The target was a bacterial ferredoxin: MNNQKPSEPDVELADCIECGVCADLCPDVFEMTDAGYVRVIPQPVYPKDCVDEAIKHCPADCIRWNPQAPAGDES

The starting antibody Fv, with heavy (H:) and light (L:) chains each numbered sequentially, was: VH: QVQLVESGGGVVQPGRSLRLSCAASGFTFSDYQMHWVRQTPDRGLEWVAIIRKTQGKKFYADSVKGRFTISRDNYKNTLYLQMNSLRAEDTAVYFCARLVVKKKDGLGEDYWGQGTLVTVSS VL: DIQMTQSPSTLSASVGDRVTITCRASQSVYNVVAWYQQKPGKAPKLLIYKASNLETGVPSRFSGSGSGTEFTLTISGLQPDDFVTYYCLQQLGIYTFGQGTKVEIK

Predicted structure:
């Protein structure tokens, strides 16, 4: 399996308001930790539809798809 | 110091188009999501559209979806609303706004322009 | 779009009264609701964020409560400056204002 440049969601925790919306909408990808902040659950392939829904409904606009990394630097 | 100044309002016939502009100053424009909100005496405030800071995503109220397009020029610090297929129901004062959802540190303020009147009538 | 049904549309009260304004969402908006005050000729001013948090500089006579689909703004001991219009706003990515409540002097 080629994983040279996986597309993955990222959460800017400094902006997060800890509402739990993303974890409810896309629980395979986002979880609320016991400390109350959001963590991205590592996945081999991230489901685009539910991540996009979480991005749409994030009140703080703190979720994004990671920018594409250069293949030689990130592999 | 933050200023938002709308322009481009006027009287137009139904079915025509109008483009609103909002000149922003006093803050780093590209760091903020921006909104259009409209208001009438009988319907009050109605949210129209948002353009996000993250990846430039745009979302619209159902009442304007497919007819209005929000856009921004971060070089010119300007927000736009292209309004096509205008209807009488679109008559309102249109505000440019920087609406903040409070972060963990509790900081952030809303800023509103003074509004520009759009009248759609035959 | 998520509907926000705000009631009452108009509320008559006297200085010193306790009043309650309600918003109901057509589906859960979690706690992502704000309350705004708008004086004539002025921009709306944030009072309450995340359903129950008082904005800095807002008098403690204002309070908010609710989660999910039902939200309440309470003003305890109305003052002369409070006889203005109030809106709820859901901020779950796409926004919806309630219809507004005008608080009028009896």
């Amino acid at each position: 399996m080629n994983n040279q440049k996986p597309s993955e969601p990222d959460v800017e925790l400094a902006d997060c308001i800890e509402c739990g919306v993303c974890a409810d909408l896309c629980p395979d990808v986002f979880e609320m930790t016991d400390a109350g902040y959001v963590r991205v659950i590592p996945q081999p392939v991230y489901p685009k539809d539910c991540v996009d829904e979480a991005i749409k409904h994030c009140p703080a606009d703190c979720i994004r798809w990671n920018p594409q990394a250069p293949a030689g630097d990130e592999s | 110091q933050v200023q938002l100044v709308e322009s481009g309002g006027g009287v137009v016939q139904p079915g025509r188009s109008l483009r609103l502009s909002c000149a922003a100053s006093g803050f780093t424009f590209s760091d903020y999501q921006m909104h259009w909100v409209r208001q009438t005496p009988d319907r009050g405030l109605e949210w129209v559209a948002i353009i996000r800071k993250t990846q430039g995503k745009k979302f619209y109220a159902d009442s304007v979806k497919g007819r209005f397009t929000i856009s921004r020029d971060n070089y010119k610090n300007t927000l736009y609303l292209q309004m096509n297929s205008l209807r009488a129901e679109d008559t309102a004062v249109y505000f440019c706004a920087r609406l903040v959802v409070k972060k963990k540190d509790g900081l952030g303020e809303d800023y509103w322009g003074q509004g520009t009147l759009v009248t759609v009538s035959s | 779009d998520i509907q926000m049904t705000q009631s009452p549309s108009t509320l008559s009260a006297s200085v010193g009264d306790r009043v309650t304004i309600t918003c109901r969402a057509s589906q859960s908006v979690y706690n992502v609701v704000a309350w705004y005050q708008q004086k004539p000729g002025k921009a709306p001013k944030l009072l309450i964020y995340k359903a129950s948090n008082l904005e800095t500089g807002v008098p403690s006579r204002f309070s908010g409560s609710g989660s999910g689909t039902e939200f309440t703004l309470t003003i305890s001991g109305l003052q002369p400056d409070d006889f203005v219009t109030y809106y709820c706003l859901q901020q779950l990515g796409i926004y919806t204002f309630g219809q507004g409540t005008k608080v009028e002097i009896k």

All structures and binding outcomes described here were computed rather than measured.

In the first round, H:Thr54Arg/H:Lys102Arg/L:Tyr30Leu ranked far lower than the starting design and was discarded. H:Thr54 had hydrogen-bonded to target Asp61, L:Tyr30 had packed against target Val21 and bonded to Asp24, and H:Lys102 had only grazed target Ile17. The mutant could not be placed reliably on the target, and no single mutation could be blamed.

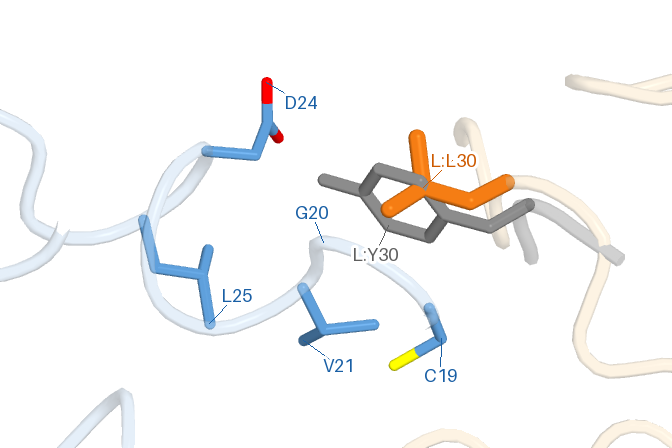
L:Tyr30Leu beside target Val21 and Asp24, with the old side chain in gray, the new one in orange and target residues in blue. The close-ups each come from a single predicted structure, whose polar contacts are dashed; the text goes by what most predictions agree on, which may be fewer bonds.

L:Asn31Met came out ahead in the prediction and became the best design so far. The asparagine had scarcely reached target Cys19, whereas methionine packed against it, suggesting that a longer, nonpolar side chain suited this sulfur-containing loop residue. Elsewhere, L:Ile94 gained packing against target His57, although H:Lys103 lost its packing on target Asp15 and L:Lys50 its hydrogen bond to the target's Ile17 backbone.

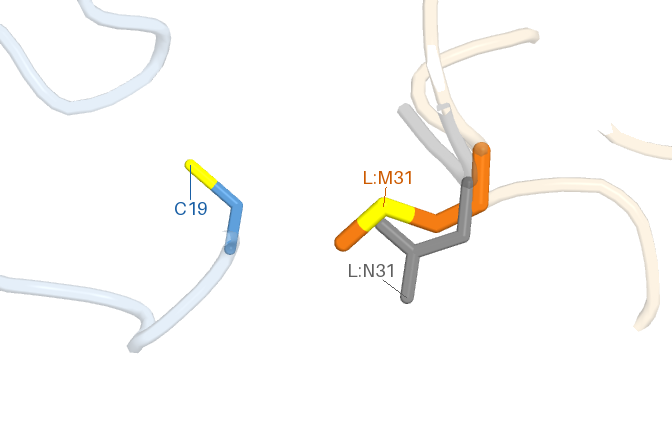
L:Asn31Met next to target Cys19.

The predicted effect of adding L:Gly93Thr was negative, and it was not kept. Where glycine had barely met the target, threonine packed against and hydrogen-bonded to Lys56 and His57. However, H:Arg52 and H:Lys53 both lost their salt bridges to target Asp61, a cost that may have outweighed the local gain.

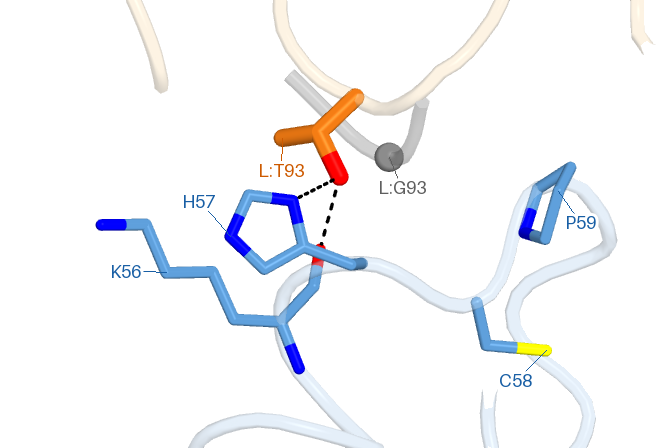
L:Gly93Thr with target Lys56, His57, Cys58 and Pro59.

H:Arg52Lys/H:Gln55Asn/H:Phe59Tyr was predicted to be tolerated, with no advantage, and was not adopted. Lysine kept the hydrogen bond to the target's Lys56 backbone but not the Asp61 salt bridge, and the shorter asparagine lost contact with target Arg64 and Trp65. Tyrosine lay against target Lys56 as phenylalanine had. New packing of H:Lys53 against target Asp61 may have offset the losses.

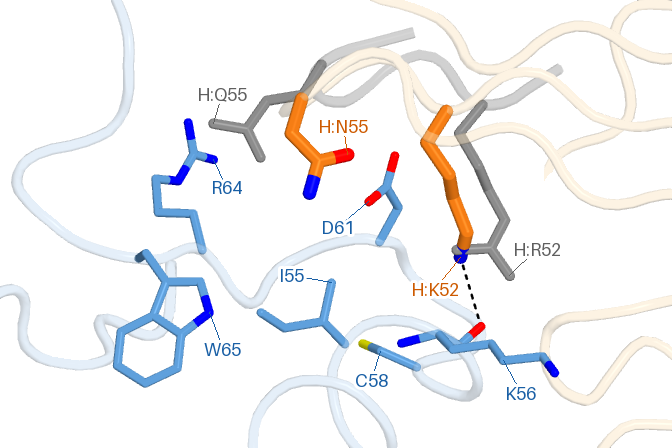
H:Arg52Lys and H:Gln55Asn near target Lys56, Asp61, Arg64 and Trp65.

H:Val101Thr was computed to be unfavorable, so valine stayed. Threonine preserved the packing on target Pro59 and also reached Ile17, but its hydroxyl was probably a poor match for these nonpolar side chains. The backbone of L:Leu92 also lost its hydrogen bond to target His57.

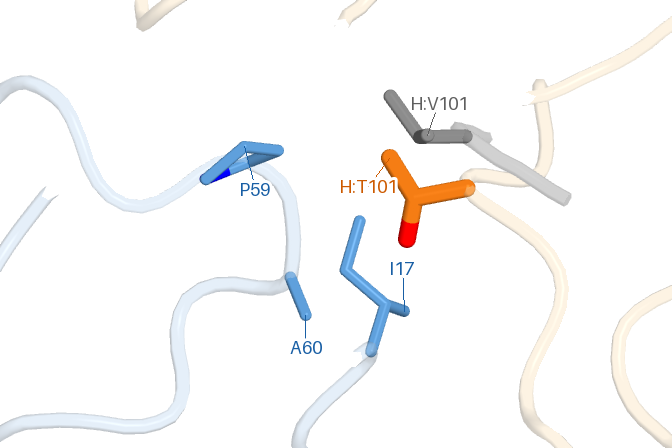
H:Val101Thr among target Ile17, Pro59 and Ala60.

L:Gly93Asn came out far behind the best design so far in the prediction. Unlike glycine, asparagine packed against and hydrogen-bonded to target His57, yet L:Leu92 lost its own bond to that residue and H:Arg52 its salt bridge to target Asp61. As with threonine, filling this position appeared to disturb contacts elsewhere, though the contacts did not explain the larger penalty.

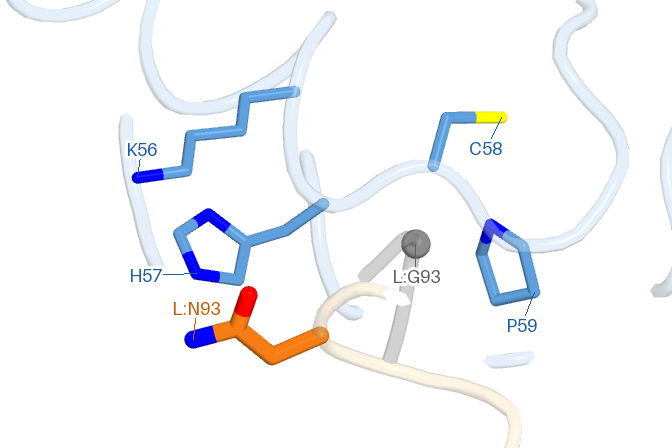
L:Gly93Asn alongside target Lys56 to Pro59.

For L:Tyr30Gln, the predicted effect was strongly negative, and tyrosine was retained. Glutamine still touched target Val21 and hydrogen-bonded to Asp24, but no longer packed against the latter. Heavy-chain bonds to the backbone of target Asp61 and Trp65 were also lost. The broad aromatic ring probably offered this helical patch something a hydrogen bond alone could not replace.

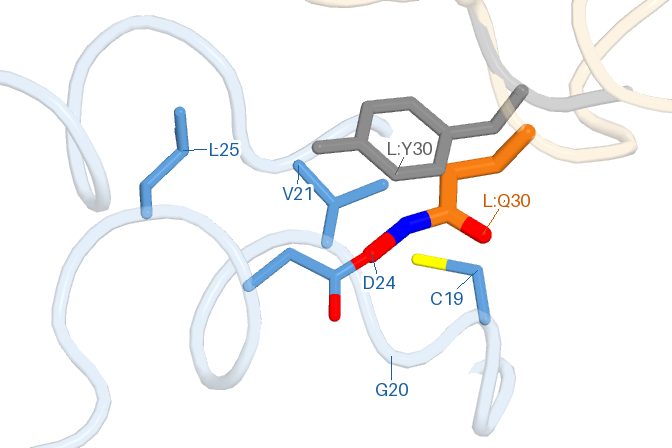
L:Tyr30Gln with target Cys19, Val21 and Asp24.

H:Thr54His/L:Lys50Val/L:Gly93Thr ranked higher, and all three mutations were carried forward. Histidine kept the bond from its own backbone to target Asp61, traded threonine's other bonds there for packing, and hydrogen-bonded to target Arg64. L:Val50 brushed target Ile17, where lysine had made no steady contact, and L:Thr93 packed against and bonded to target His57. Nonpolar contact also spread, with H:Val101 reaching target Ala60 and L:Val32 target Ile17. This time the H:Arg52 salt bridge survived alongside L:Thr93, which may have helped, but the round could not apportion credit.

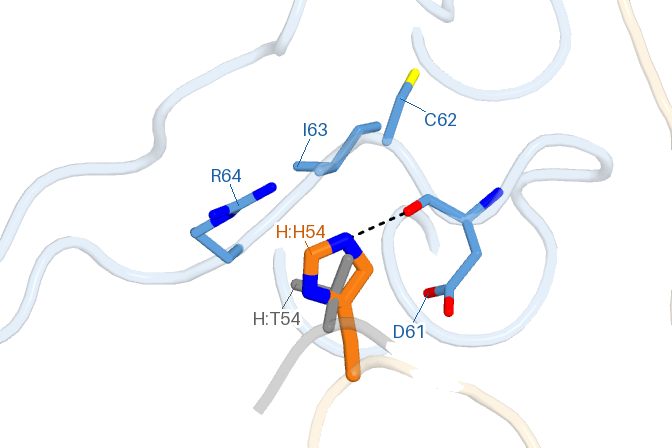
H:Thr54His beside target Asp61 and Arg64.

H:Lys103Pro was predicted to be advantageous and joined the best design so far. Lysine had by then packed only against target Ile17, whereas proline lay against both Asp15 and Ile17. Its compact ring may have fitted this surface more closely while stiffening the binder's CDR-H3 loop.

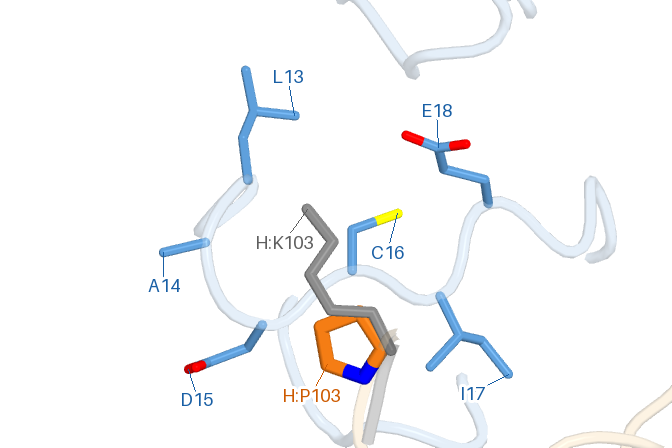
H:Lys103Pro with the target segment from Leu13 to Glu18.

H:Arg52Gly was predicted to be severely damaging and was rejected. Removing the side chain erased the hydrogen bond to the target's Lys56 backbone, along with the packing and salt bridge at Asp61. A long, positively charged residue appeared important for reaching both the backbone carbonyl and the acidic side chain.

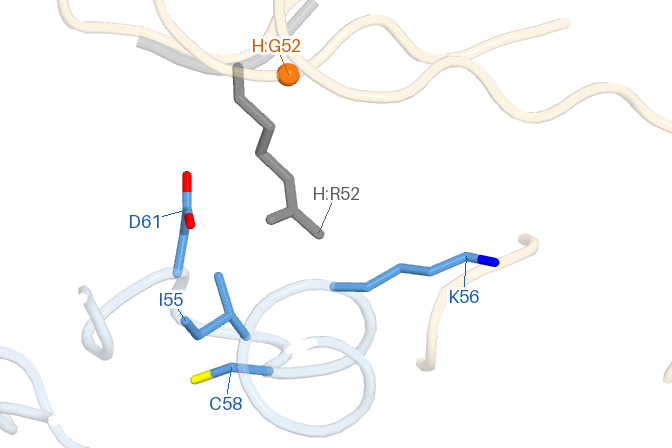
H:Arg52Gly near target Ile55, Lys56, Cys58 and Asp61.

L:Thr93Val ranked about level with the best design so far, which kept its threonine. Valine, similar in shape but lacking the hydroxyl, maintained the packing against target His57 without the hydrogen bond. Shape therefore seemed to matter more here than polarity.

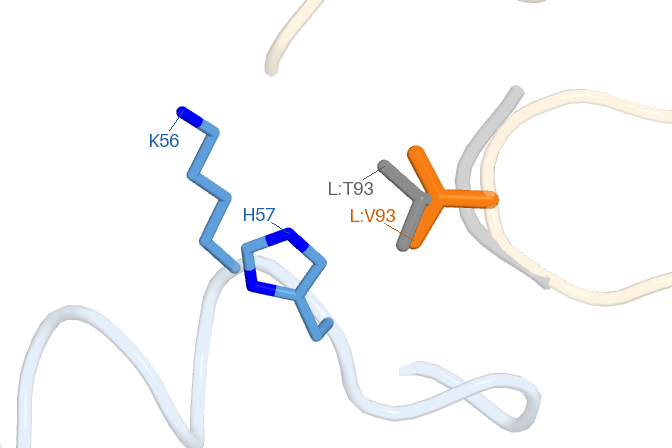
L:Thr93Val beside target Lys56 and His57.

H:Arg52Gly/H:Phe59Met/L:Thr93Asn was computed to be highly unfavorable and was dropped. The binder shifted on the target, and the contacts these positions had made with Lys56, His57 and Asp61 gave way to glancing ones with Ile17 and Pro59. H:Gly52 and L:Asn93 had each fared badly before, so the result said little about the methionine.

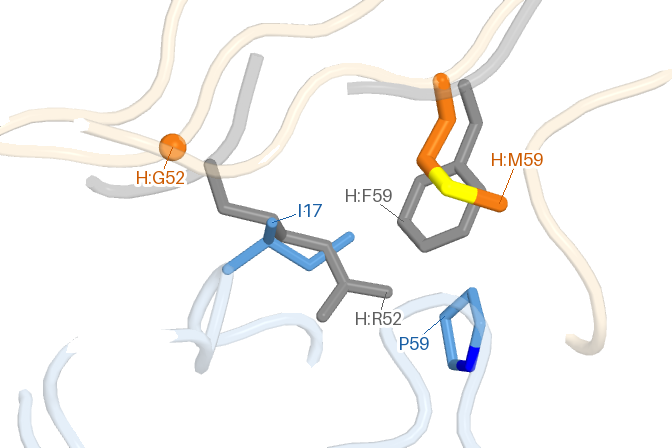
H:Arg52Gly and H:Phe59Met near target Ile17 and Pro59, with the old binder laid onto the new pose.

The reversion L:Thr93Gly ranked lower, leaving threonine in place. Glycine gave up the packing and hydrogen bond at target His57 and only skimmed the surface, although L:Leu92 gained packing on target Val21. Threonine was thus favored in this background despite its earlier penalty, indicating that its value depended on the other mutations acquired since.

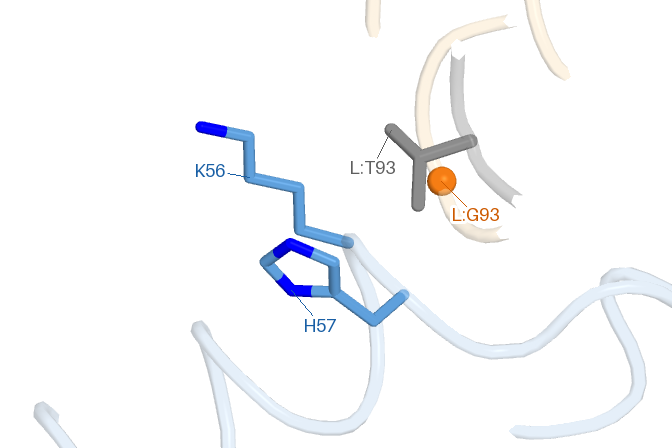
L:Thr93Gly with target Lys56 and His57.

The prediction put H:Arg52Lys/H:Pro103Lys/L:Thr93Tyr behind the best design so far. H:Lys52 bonded to the target backbone at Ile55, Lys56 and Cys58 but lacked arginine's salt bridge to Asp61. H:Lys103 exchanged packing on target Asp15 for a bond to the Ala14 backbone, and tyrosine kept only the packing at target His57. H:Val101 and L:Val32 lost their packing on target Ala60 and Ile17, respectively, and the added polar contacts apparently did not compensate.

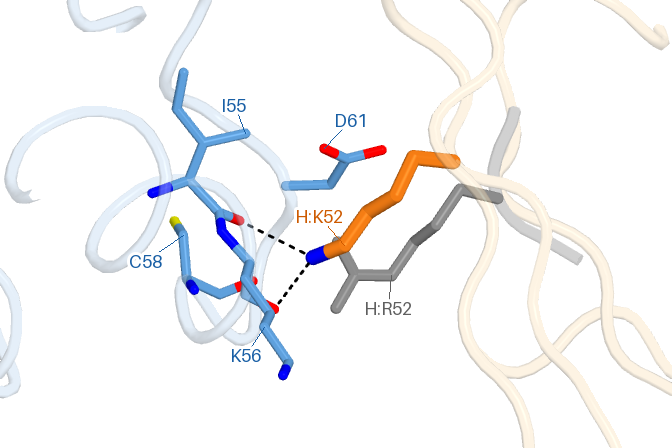
H:Arg52Lys among target Ile55, Lys56, Cys58 and Asp61.

L:Val32Ala/L:Leu92Ile/L:Thr93Leu had a negative predicted effect and was set aside. Alanine still met target Pro59 but no longer packed on Ile17, and isoleucine remained as peripheral as the leucine it replaced. L:Leu93 lay against target Lys56 and His57 without threonine's hydrogen bond. Either reduced coverage of Ile17 or added bulk beside His57 could have contributed.

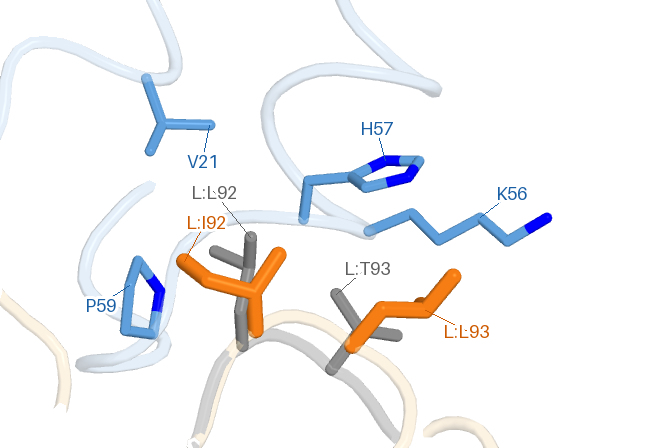
L:Thr93Leu and L:Leu92Ile with target Val21, Lys56, His57 and Pro59.

The best design overall carried H:Thr54His/H:Lys103Pro/L:Asn31Met/L:Lys50Val/L:Gly93Thr. It ranked far higher than the starting design, and its interface was predicted with confidence.

Its sequence was: VH: QVQLVESGGGVVQPGRSLRLSCAASGFTFSDYQMHWVRQTPDRGLEWVAIIRKHQGKKFYADSVKGRFTISRDNYKNTLYLQMNSLRAEDTAVYFCARLVVKPKDGLGEDYWGQGTLVTVSS VL: DIQMTQSPSTLSASVGDRVTITCRASQSVYMVVAWYQQKPGKAPKLLIYVASNLETGVPSRFSGSGSGTEFTLTISGLQPDDFVTYYCLQQLTIYTFGQGTKVEIK

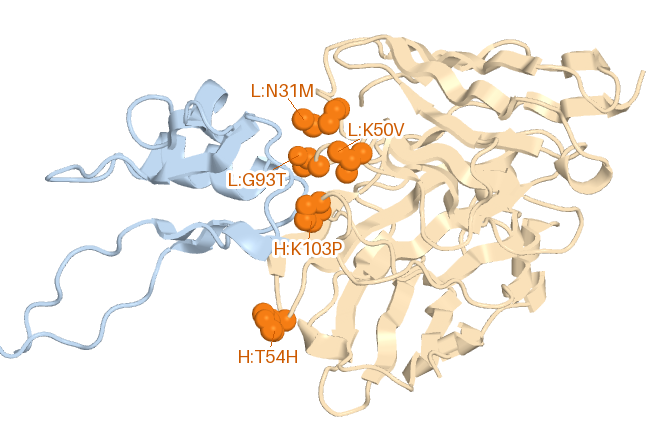
The whole final complex, with the target in pale blue, the binder in pale orange and side chains that differ from the start as orange spheres.

Taken together, the predictions favored nonpolar coverage of the target's loops, flanked by a few polar anchors. Target Ile17 and Pro59 were covered by the compact side chains of H:Val101, H:Pro103, L:Val32 and L:Val50, the last never tested alone, while the longer L:Met31 reached target Cys19. The anchors were H:Arg52, a long cation spanning the target's Lys56 backbone and Asp61, and L:Tyr30, an aromatic hydrogen-bond donor against target Val21 and Asp24. H:Phe59 laid another ring against target Lys56, whereas H:His54 was not among the final design's steady contacts and its contribution remained uncertain. Beside target His57, threonine or valine suited L:93, although threonine helped only once other mutations were present. The predictions argued against removing the side chain at H:52, giving up the ring at L:30, placing a hydroxyl at H:101 or asparagine at L:93, and adding hydrogen bonds at the expense of established packing and salt bridges.